# Substitutions in a nanobody against a bacterial peptidase M23 domain-containing protein

Target, a bacterial peptidase M23 domain-containing protein: MGKNILQSPTGQGVRVDNMGDGHYGAQRNRNGHTYPHKGVDFLCKPGQSVVSPISGTITRLARPYSKGPYSGCVIENKKIKIKMFYVDVPPQAAGKAVFRGEHIGIAQDISLKYGREMKPHIHMQVERVDPELLLQEGL

Starting nanobody, numbered sequentially along the chain: EVQLVESGGGLVQAGGSLRLSCVASGITLSSYANAWYRQPPGNERDWVATIIRTKPVYADSVKGRFTVSRDNAKNTLYLQMNSLEPEDTATYYCWDHDAWIWGQGTLVTVSS

Here is the predicted structure of the unmutated complex.
């Protein structure tokens, strides 16, 4: 078996472009303040299917900004909680169980907000993880 | 009863064409986003094409060969499939974004 704990939500690589590095821990700047990227930005094709990285429940919708068209969701099980942005997940999805790799929504185009130099991507963030999950052989 | 019903699948020789239809009943097909997915035998369900309002978007594997369209007056989503290859063999599913529902699927078999 030996599959990764998380499945890529887009099946594409991590964003690196002129606007920034999408890897976890990459430097970010906001209002003169630096901080590490708290998730991973996976490249996407706007309009493509976005899939769940884990088996669990879509517990709620999530918004990256207080206003505007961008949305996302939270998916969790007993061991791990994932937050995702820039995926259009309809209200009817809240409360639904999903399998790892199952369709959850449609990729949005965040480049329309930040400009063409930022490649479209899905932000994925681990909000909570059971440390016992990380005790697998080979750590 | 709310459902999406796909039709138009069947057996076709490589190089051939098929047109799939997906008729919505019990709801009005979304004016926002509808999609086609396919599940090859023994494999996971893959995205094929999405229409967002009037803008189609395609998976790289079908771009130039498949065309998605929607006729809101007929409450029907279409997938025109040209230049079919054996790798296109799959059950094809219609999907409605706002209603969060799938169709039952229609089988397409492409023989060499």
């Amino acid at each position: 078996m030996g599959k990764n704990i998380l499945q890529s939500p887009t099946g594409q690589g991590v964003r690196v472009d002129n606007m920034g590095d999408g890897h976890y821990g990459a430097q970010r700047n906001r209002n003169g303040h630096t901080y590490p990227h708290k998730g991973v930005d996976f490249l996407c094709k706007p309009g493509q299917s976005v899939v769940s990285p884990i088996s669990g429940t879509i517990t709620r919708l999530a918004r990256p900004y207080s206003k505007g068209p961008y949305s996302g969701c939270v998916i969790e099980n007993k061991k791990i909680k994932i937050k995702m942005f820039y995926v259009d997940v309809p209200p009817q999805a809240a409360g639904k169980a999903v399998f790892r790799g199952e369709h959850i929504g449609i990729a949005q185009d965040i480049s329309l907000k930040y400009g063409r130099e930022m490649k479209p991507h899905i932000h994925m963030q681990v909000e909570r993880v059971d440390p016992e999950l990380l005790l697998q052989e080979g750590l | 009863e709310v459902q999406l019903v796909e039709s138009g699948g069947g057996l076709v020789q490589a190089g051939g064409s098929l047109r799939l239809s997906c008729v919505a009943s019990g709801i009005t097909l979304s004016s926002y986003a509808n999609a086609w997915y396919r599940q090859p035998p023994g494999n996971e369900r893959d995205w094929v094409a999405t229409i967002i309002r009037t803008k189609p978007v395609y998976a790289d594997s079908v771009k130039g060969r498949f065309t998605v369209s929607r006729d809101n007056a007929k409450n029907t989503l279409y997938l025109q499939m040209n230049s079919l290859e054996p790798e296109d063999t799959a059950t094809y599913y219609c999907w409605d974004h706002d209603a969060w529902i799938w169709g039952q699927g229609t089988l397409v078999t492409v023989s060499s």

All structures and outcomes here are computed predictions that have not been checked by experiment.

## H97->I and D98->N

Together, the CDR3 substitutions H97->I and D98->N are predicted to weaken binding. In the starting nanobody, H97 hydrogen-bonds to target D88 and rests against target P90 and I106, while the backbone of D98 hydrogen-bonds to target Q92. The candidate cannot be placed reliably on the target. Isoleucine lacks histidine's polar groups, which may matter, but the effects of the two substitutions cannot be separated. The starting design remains the parent sequence.

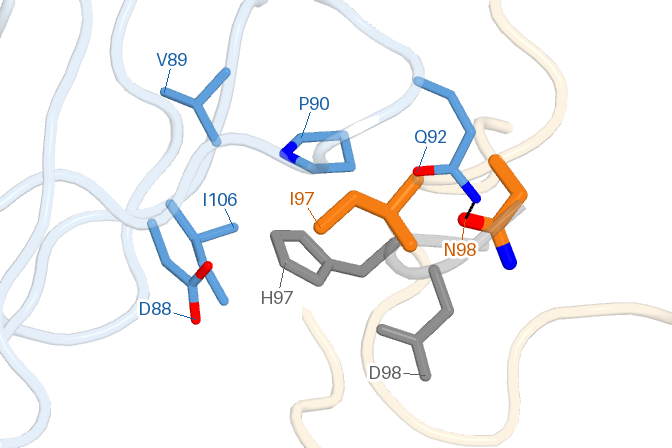
H97->I and D98->N, with old side chains in gray, new ones in orange, and target D88, P90, Q92 and I106 in blue. Here and below, any dashes link polar atoms that lie close in one sampled model; the description keeps to bonds found in a majority of the models.

## T50->Q

With T50->Q in CDR2, predicted affinity decreases sharply. The binder's T50 hydrogen-bonds to the backbone of target G47, whereas the glutamine candidate has no dependable binding geometry. Glutamine can also form hydrogen bonds, so its length is the likelier problem: it may overshoot a backbone that threonine already reaches.

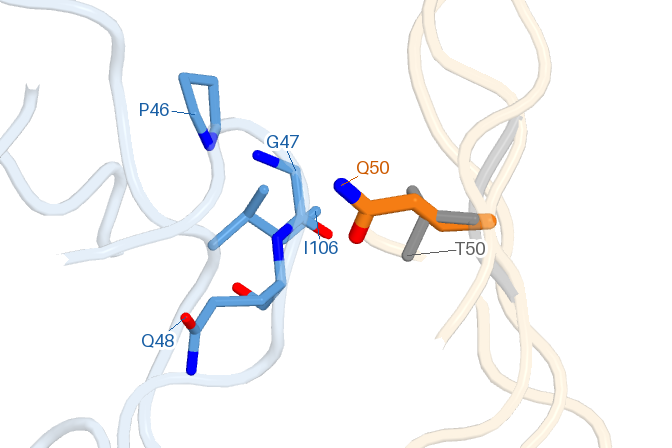
T50->Q laid onto the parent's pose, with target P46, G47, Q48 and I106.

## T50->Y

The T50->Y candidate ranks far worse than the parent sequence. Its placement is also uncertain, so nothing can be said about what replaces the bond to target G47. A reasonable inference is that the space beside the target backbone is too tight for an aromatic ring. T50 stays.

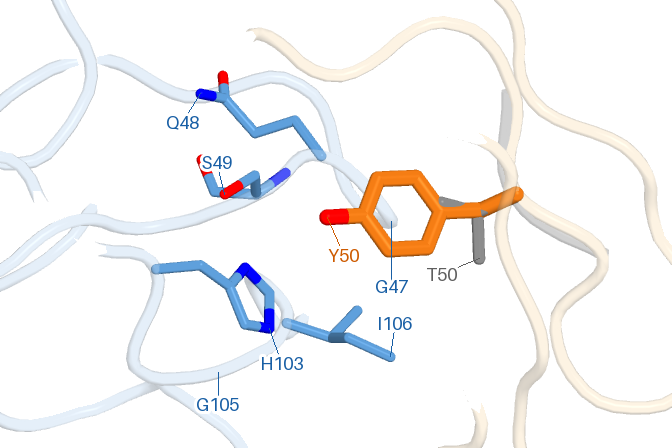
T50->Y laid onto the parent's pose, with target G47, S49, H103 and I106.

## D98->F

D98->F is predicted to be harmless, but it brings no gain and is not kept. The backbone hydrogen bond from binder position 98 to target Q92 gives way to glancing contact with target P90 and Q92. Since a large hydrophobic ring can replace a small acid with so little effect, this side chain probably lies at the margin of the interface.

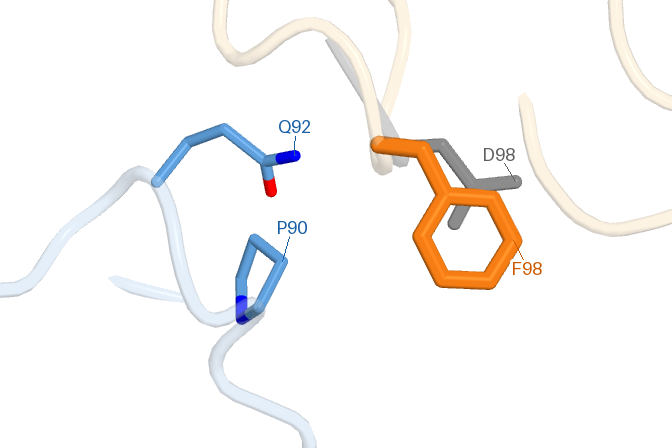
D98->F beside target P90 and Q92.

## Y58->D and W100->Y

Combining Y58->D in CDR2 with W100->Y in CDR3 is predicted to strengthen binding. Binder position 58 keeps its backbone hydrogen bond to target K45, and the aspartate adds a salt bridge to that lysine. The binder's Y100 covers target P90, A93 and I104 as tryptophan does, and gains a hydrogen bond to the I104 backbone.

Each substitution adds a polar interaction while preserving existing contacts, so either or both could be responsible. The pair is carried forward in the new parent sequence.

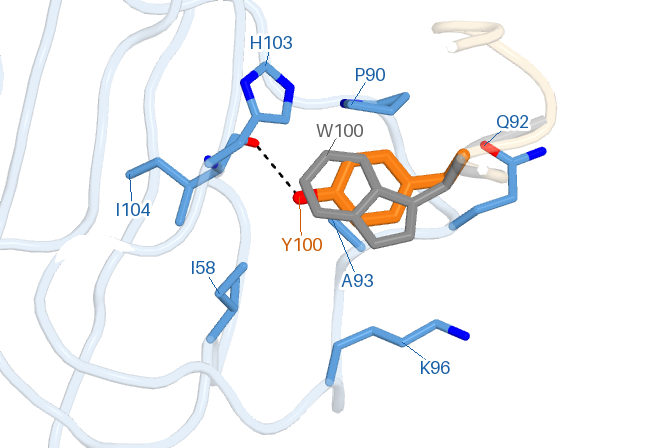
W100->Y among target P90, A93, K96 and I104.

## I52->T and D98->Q

The candidate carrying I52->T and D98->Q ranks worse. In the parent sequence, I52 of CDR2 only grazes target G47 and I106, and threonine holds no lasting contact there. Binder position 98 brushes target P90 and Q92 both before and after. Lost hydrophobic surface at position 52 is a plausible cause, though this pair does not isolate it. Neither substitution is kept.

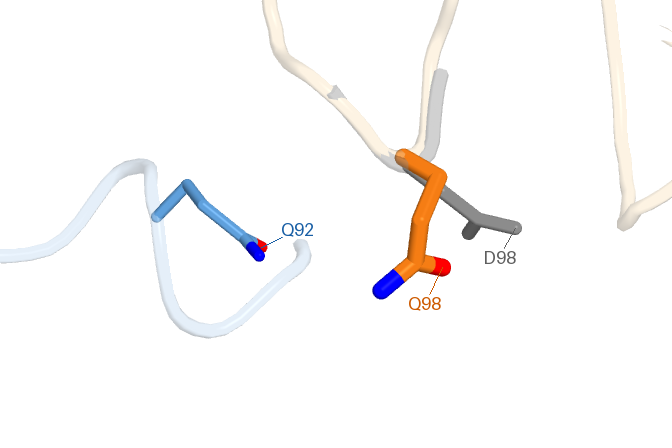
D98->Q beside target Q92.

## Y32->G and Y100->I

Y32->G in CDR1 together with Y100->I is predicted to be harmful. The binder's Y32 lies against target D88 and hydrogen-bonds to it, and glycine gives up both interactions. The binder's I100 still meets target P90 and A93 and picks up Q92, but loses the packing and the backbone hydrogen bond at target I104. Both sites lose something, so the cost cannot be assigned to either alone, and both tyrosines stay.

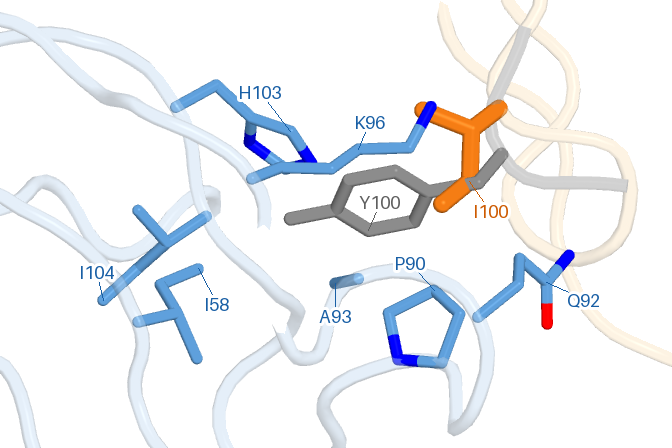
Y100->I with target P90, Q92, A93 and I104.

## D58->E

Predicted affinity is essentially unchanged by D58->E. The binder's backbone still hydrogen-bonds to target K45, but the longer glutamate does not reproduce the salt bridge, despite having the same charge. This suggests the bridge is worth little, as is common for ion pairs that compete with water. The parent sequence keeps D58.

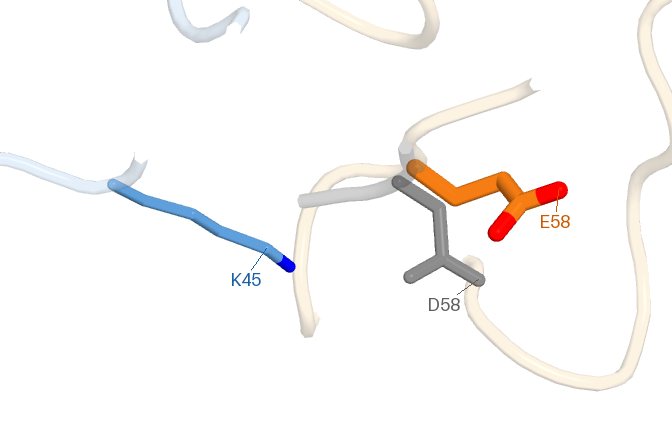
D58->E beside target K45.

## Y100->M

Y100->M is predicted to weaken binding. Methionine lies along target P90, Q92, A93 and K96, but it loses tyrosine's contact with target I104, including the backbone hydrogen bond. Because this is a single substitution, it shows that the side chain at binder position 100 matters in the model. A flexible hydrophobic chain seems a poor replacement for a rigid ring with a polar tip, and Y100 is retained.

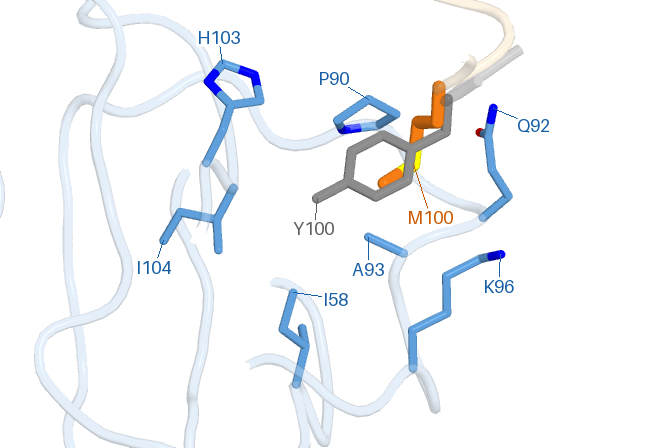
Y100->M with target P90, Q92, A93, K96 and I104.

## H97->N

The H97->N candidate ranks about level with the parent sequence. Asparagine stays against target I106 but loses the hydrogen bond to target D88 and the packing against D88 and P90. Elsewhere, the binder's T50 settles against target G47. That gain may offset the losses, or the histidine contacts may be less valuable than they look. H97 remains.

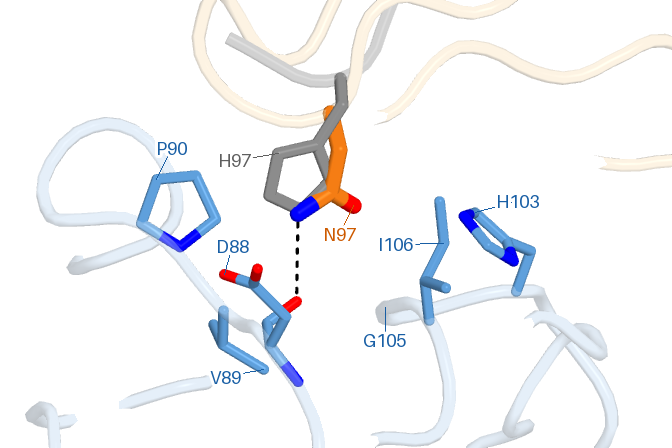
H97->N with target D88, P90 and I106.

## D58->R

D58->R reverses a charge and is predicted to be harmless. The salt bridge to target K45 disappears, while the binder's backbone hydrogen bond to it persists. If charge pairing were important here, arginine near a lysine should be costly, so the backbone contact looks like the more relevant one. With no gain, the substitution is dropped.

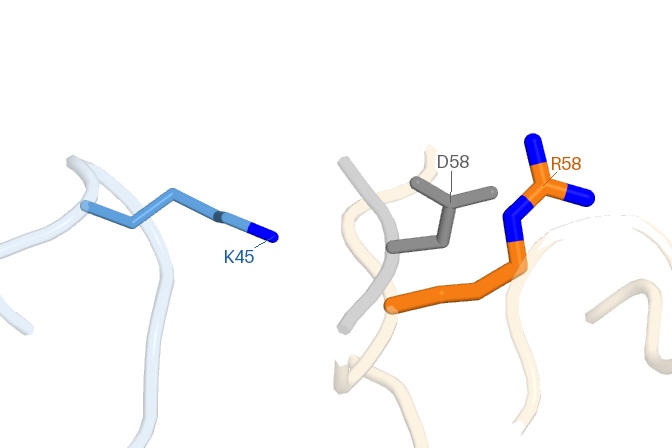
D58->R beside target K45.

## D58->N

D58->N makes no appreciable difference to predicted affinity. Asparagine is close to aspartate in shape but neutral, and it keeps only the backbone hydrogen bond to target K45. Acidic, basic and neutral residues thus rank alike at binder position 58. This hints that W100->Y contributes more to the earlier paired gain, although it has not been tried alone. D58 stays.

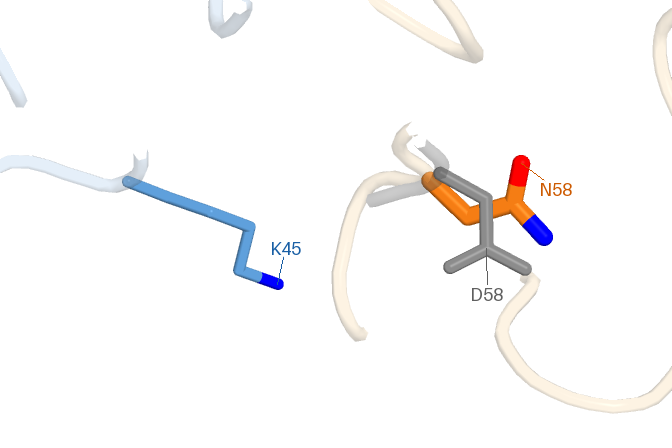
D58->N beside target K45.

## W95->L

W95->L in CDR3 is predicted to be very harmful. The binder's W95 sits against target H103, and with leucine the model finds no trustworthy arrangement of the complex. Leucine is hydrophobic but lacks the broad, flat indole, which may be needed to meet the histidine or to support neighboring binder side chains. The parent sequence is unchanged.

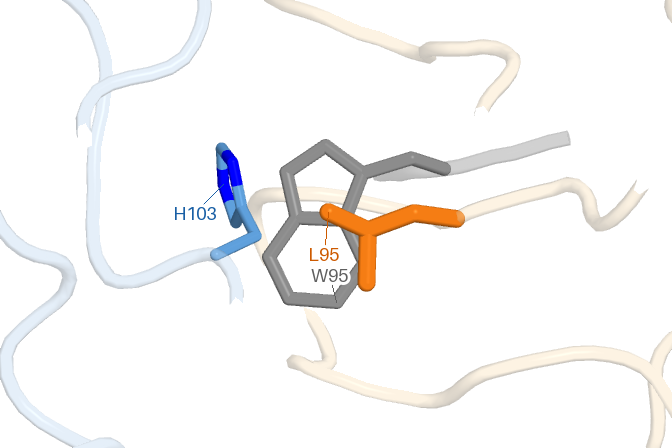
W95->L beside target H103.

## I52->V

With I52->V, predicted affinity increases. Isoleucine and valine both make only faint contact with target G47 and I106, so the contacts do not explain the gain. One possibility is that valine, still hydrophobic and beta-branched but one carbon smaller, fits more easily in CDR2. This candidate becomes the parent sequence.

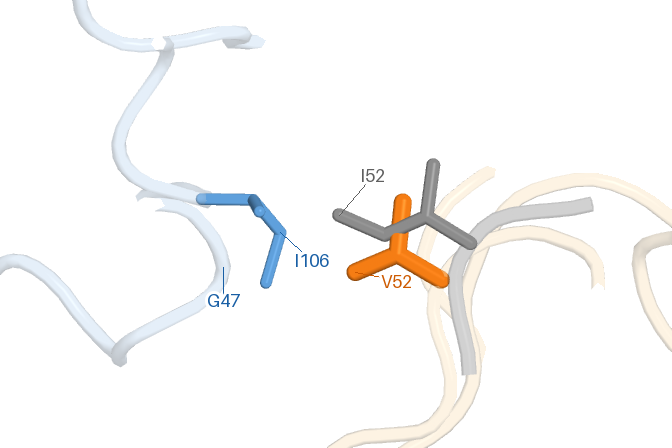
I52->V with target G47 and I106.

## T50->N

T50->N is predicted to be helpful. Asparagine preserves the hydrogen bond to the backbone of target G47 and also bonds to target S49. The surrounding interface closes up as well: binder A33 now rests on target I106, and binder V52 and V57 on target G47.

Set beside the glutamine and tyrosine results, which come from an earlier parent, this suggests a site for a short polar side chain, where even an extra methylene can be too much. N50 joins the parent sequence.

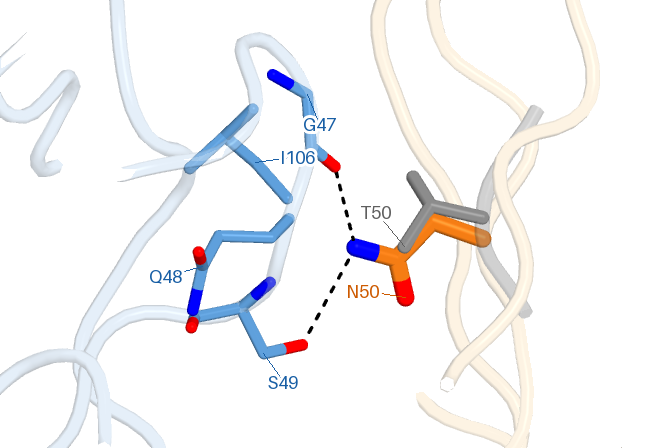
T50->N with target G47, Q48, S49 and I106.

## V52->L

The V52->L candidate ranks far worse. In the parent sequence, V52 now fits closely against target G47 and I106. Leucine only skims them, and the binder's Y32 also loses its contact with target I106. Leucine is larger and branches farther from the backbone, so it plausibly disturbs the fit of the whole patch. V52 is kept.

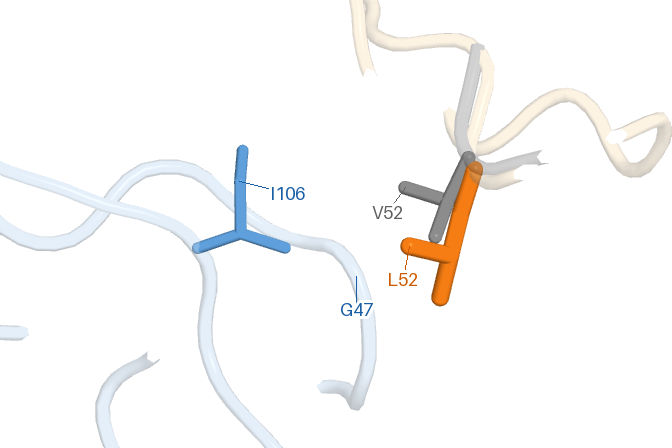
V52->L with target G47 and I106.

## The final design: T50->N, I52->V, Y58->D and W100->Y

The best design overall is the T50->N candidate, which also carries I52->V, Y58->D and W100->Y. It ranks far better than the starting nanobody, and its interface is predicted with confidence.

Final sequence: EVQLVESGGGLVQAGGSLRLSCVASGITLSSYANAWYRQPPGNERDWVANIVRTKPVDADSVKGRFTVSRDNAKNTLYLQMNSLEPEDTATYYCWDHDAYIWGQGTLVTVSS

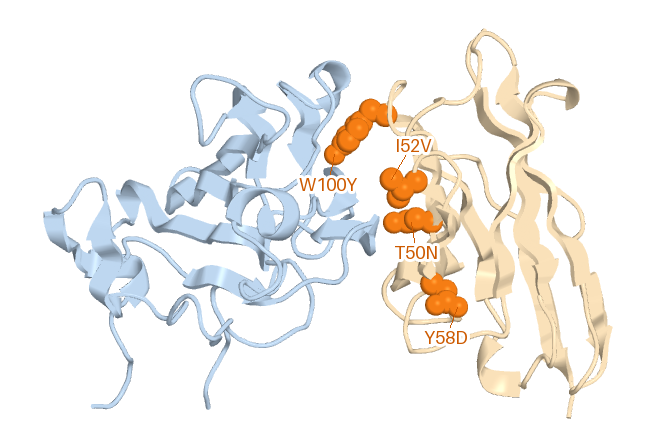
The final complex, with the target in pale blue, the binder in pale orange and the side chains that differ from the start as orange spheres.

## What this target wants from a binder

Around target G47, S49 and I106, the predictions favor compact CDR2 side chains. Binder position 50 does best with asparagine, which reaches both the G47 backbone and S49, and position 52 does best with the small, hydrophobic valine.

Elsewhere they favor aromatic residues. Binder Y37, W95 and W102 gather around target H103, and binder W47 covers target Q48 and S49, though of these only W95 is tested by substitution. Binder Y32 and H97 hydrogen-bond to target D88, while Y100 spans target P90, A93, K96 and I104. Neither the Y100 hydrogen bond nor the D58 salt bridge persists in the final model, so ring packing and a backbone bond, respectively, look like the steadier features. Target K45 pairs with binder D60, as it does at the start. Binder positions 58 and 98 appear tolerant, and position 97 accepts asparagine.

The predictions argue most strongly against long or bulky residues at binder position 50 and leucine at 52 or 95. They also disfavor methionine at 100 and, on the weaker evidence of paired substitutions, glycine at 32, threonine at 52 and isoleucine at 97 or 100.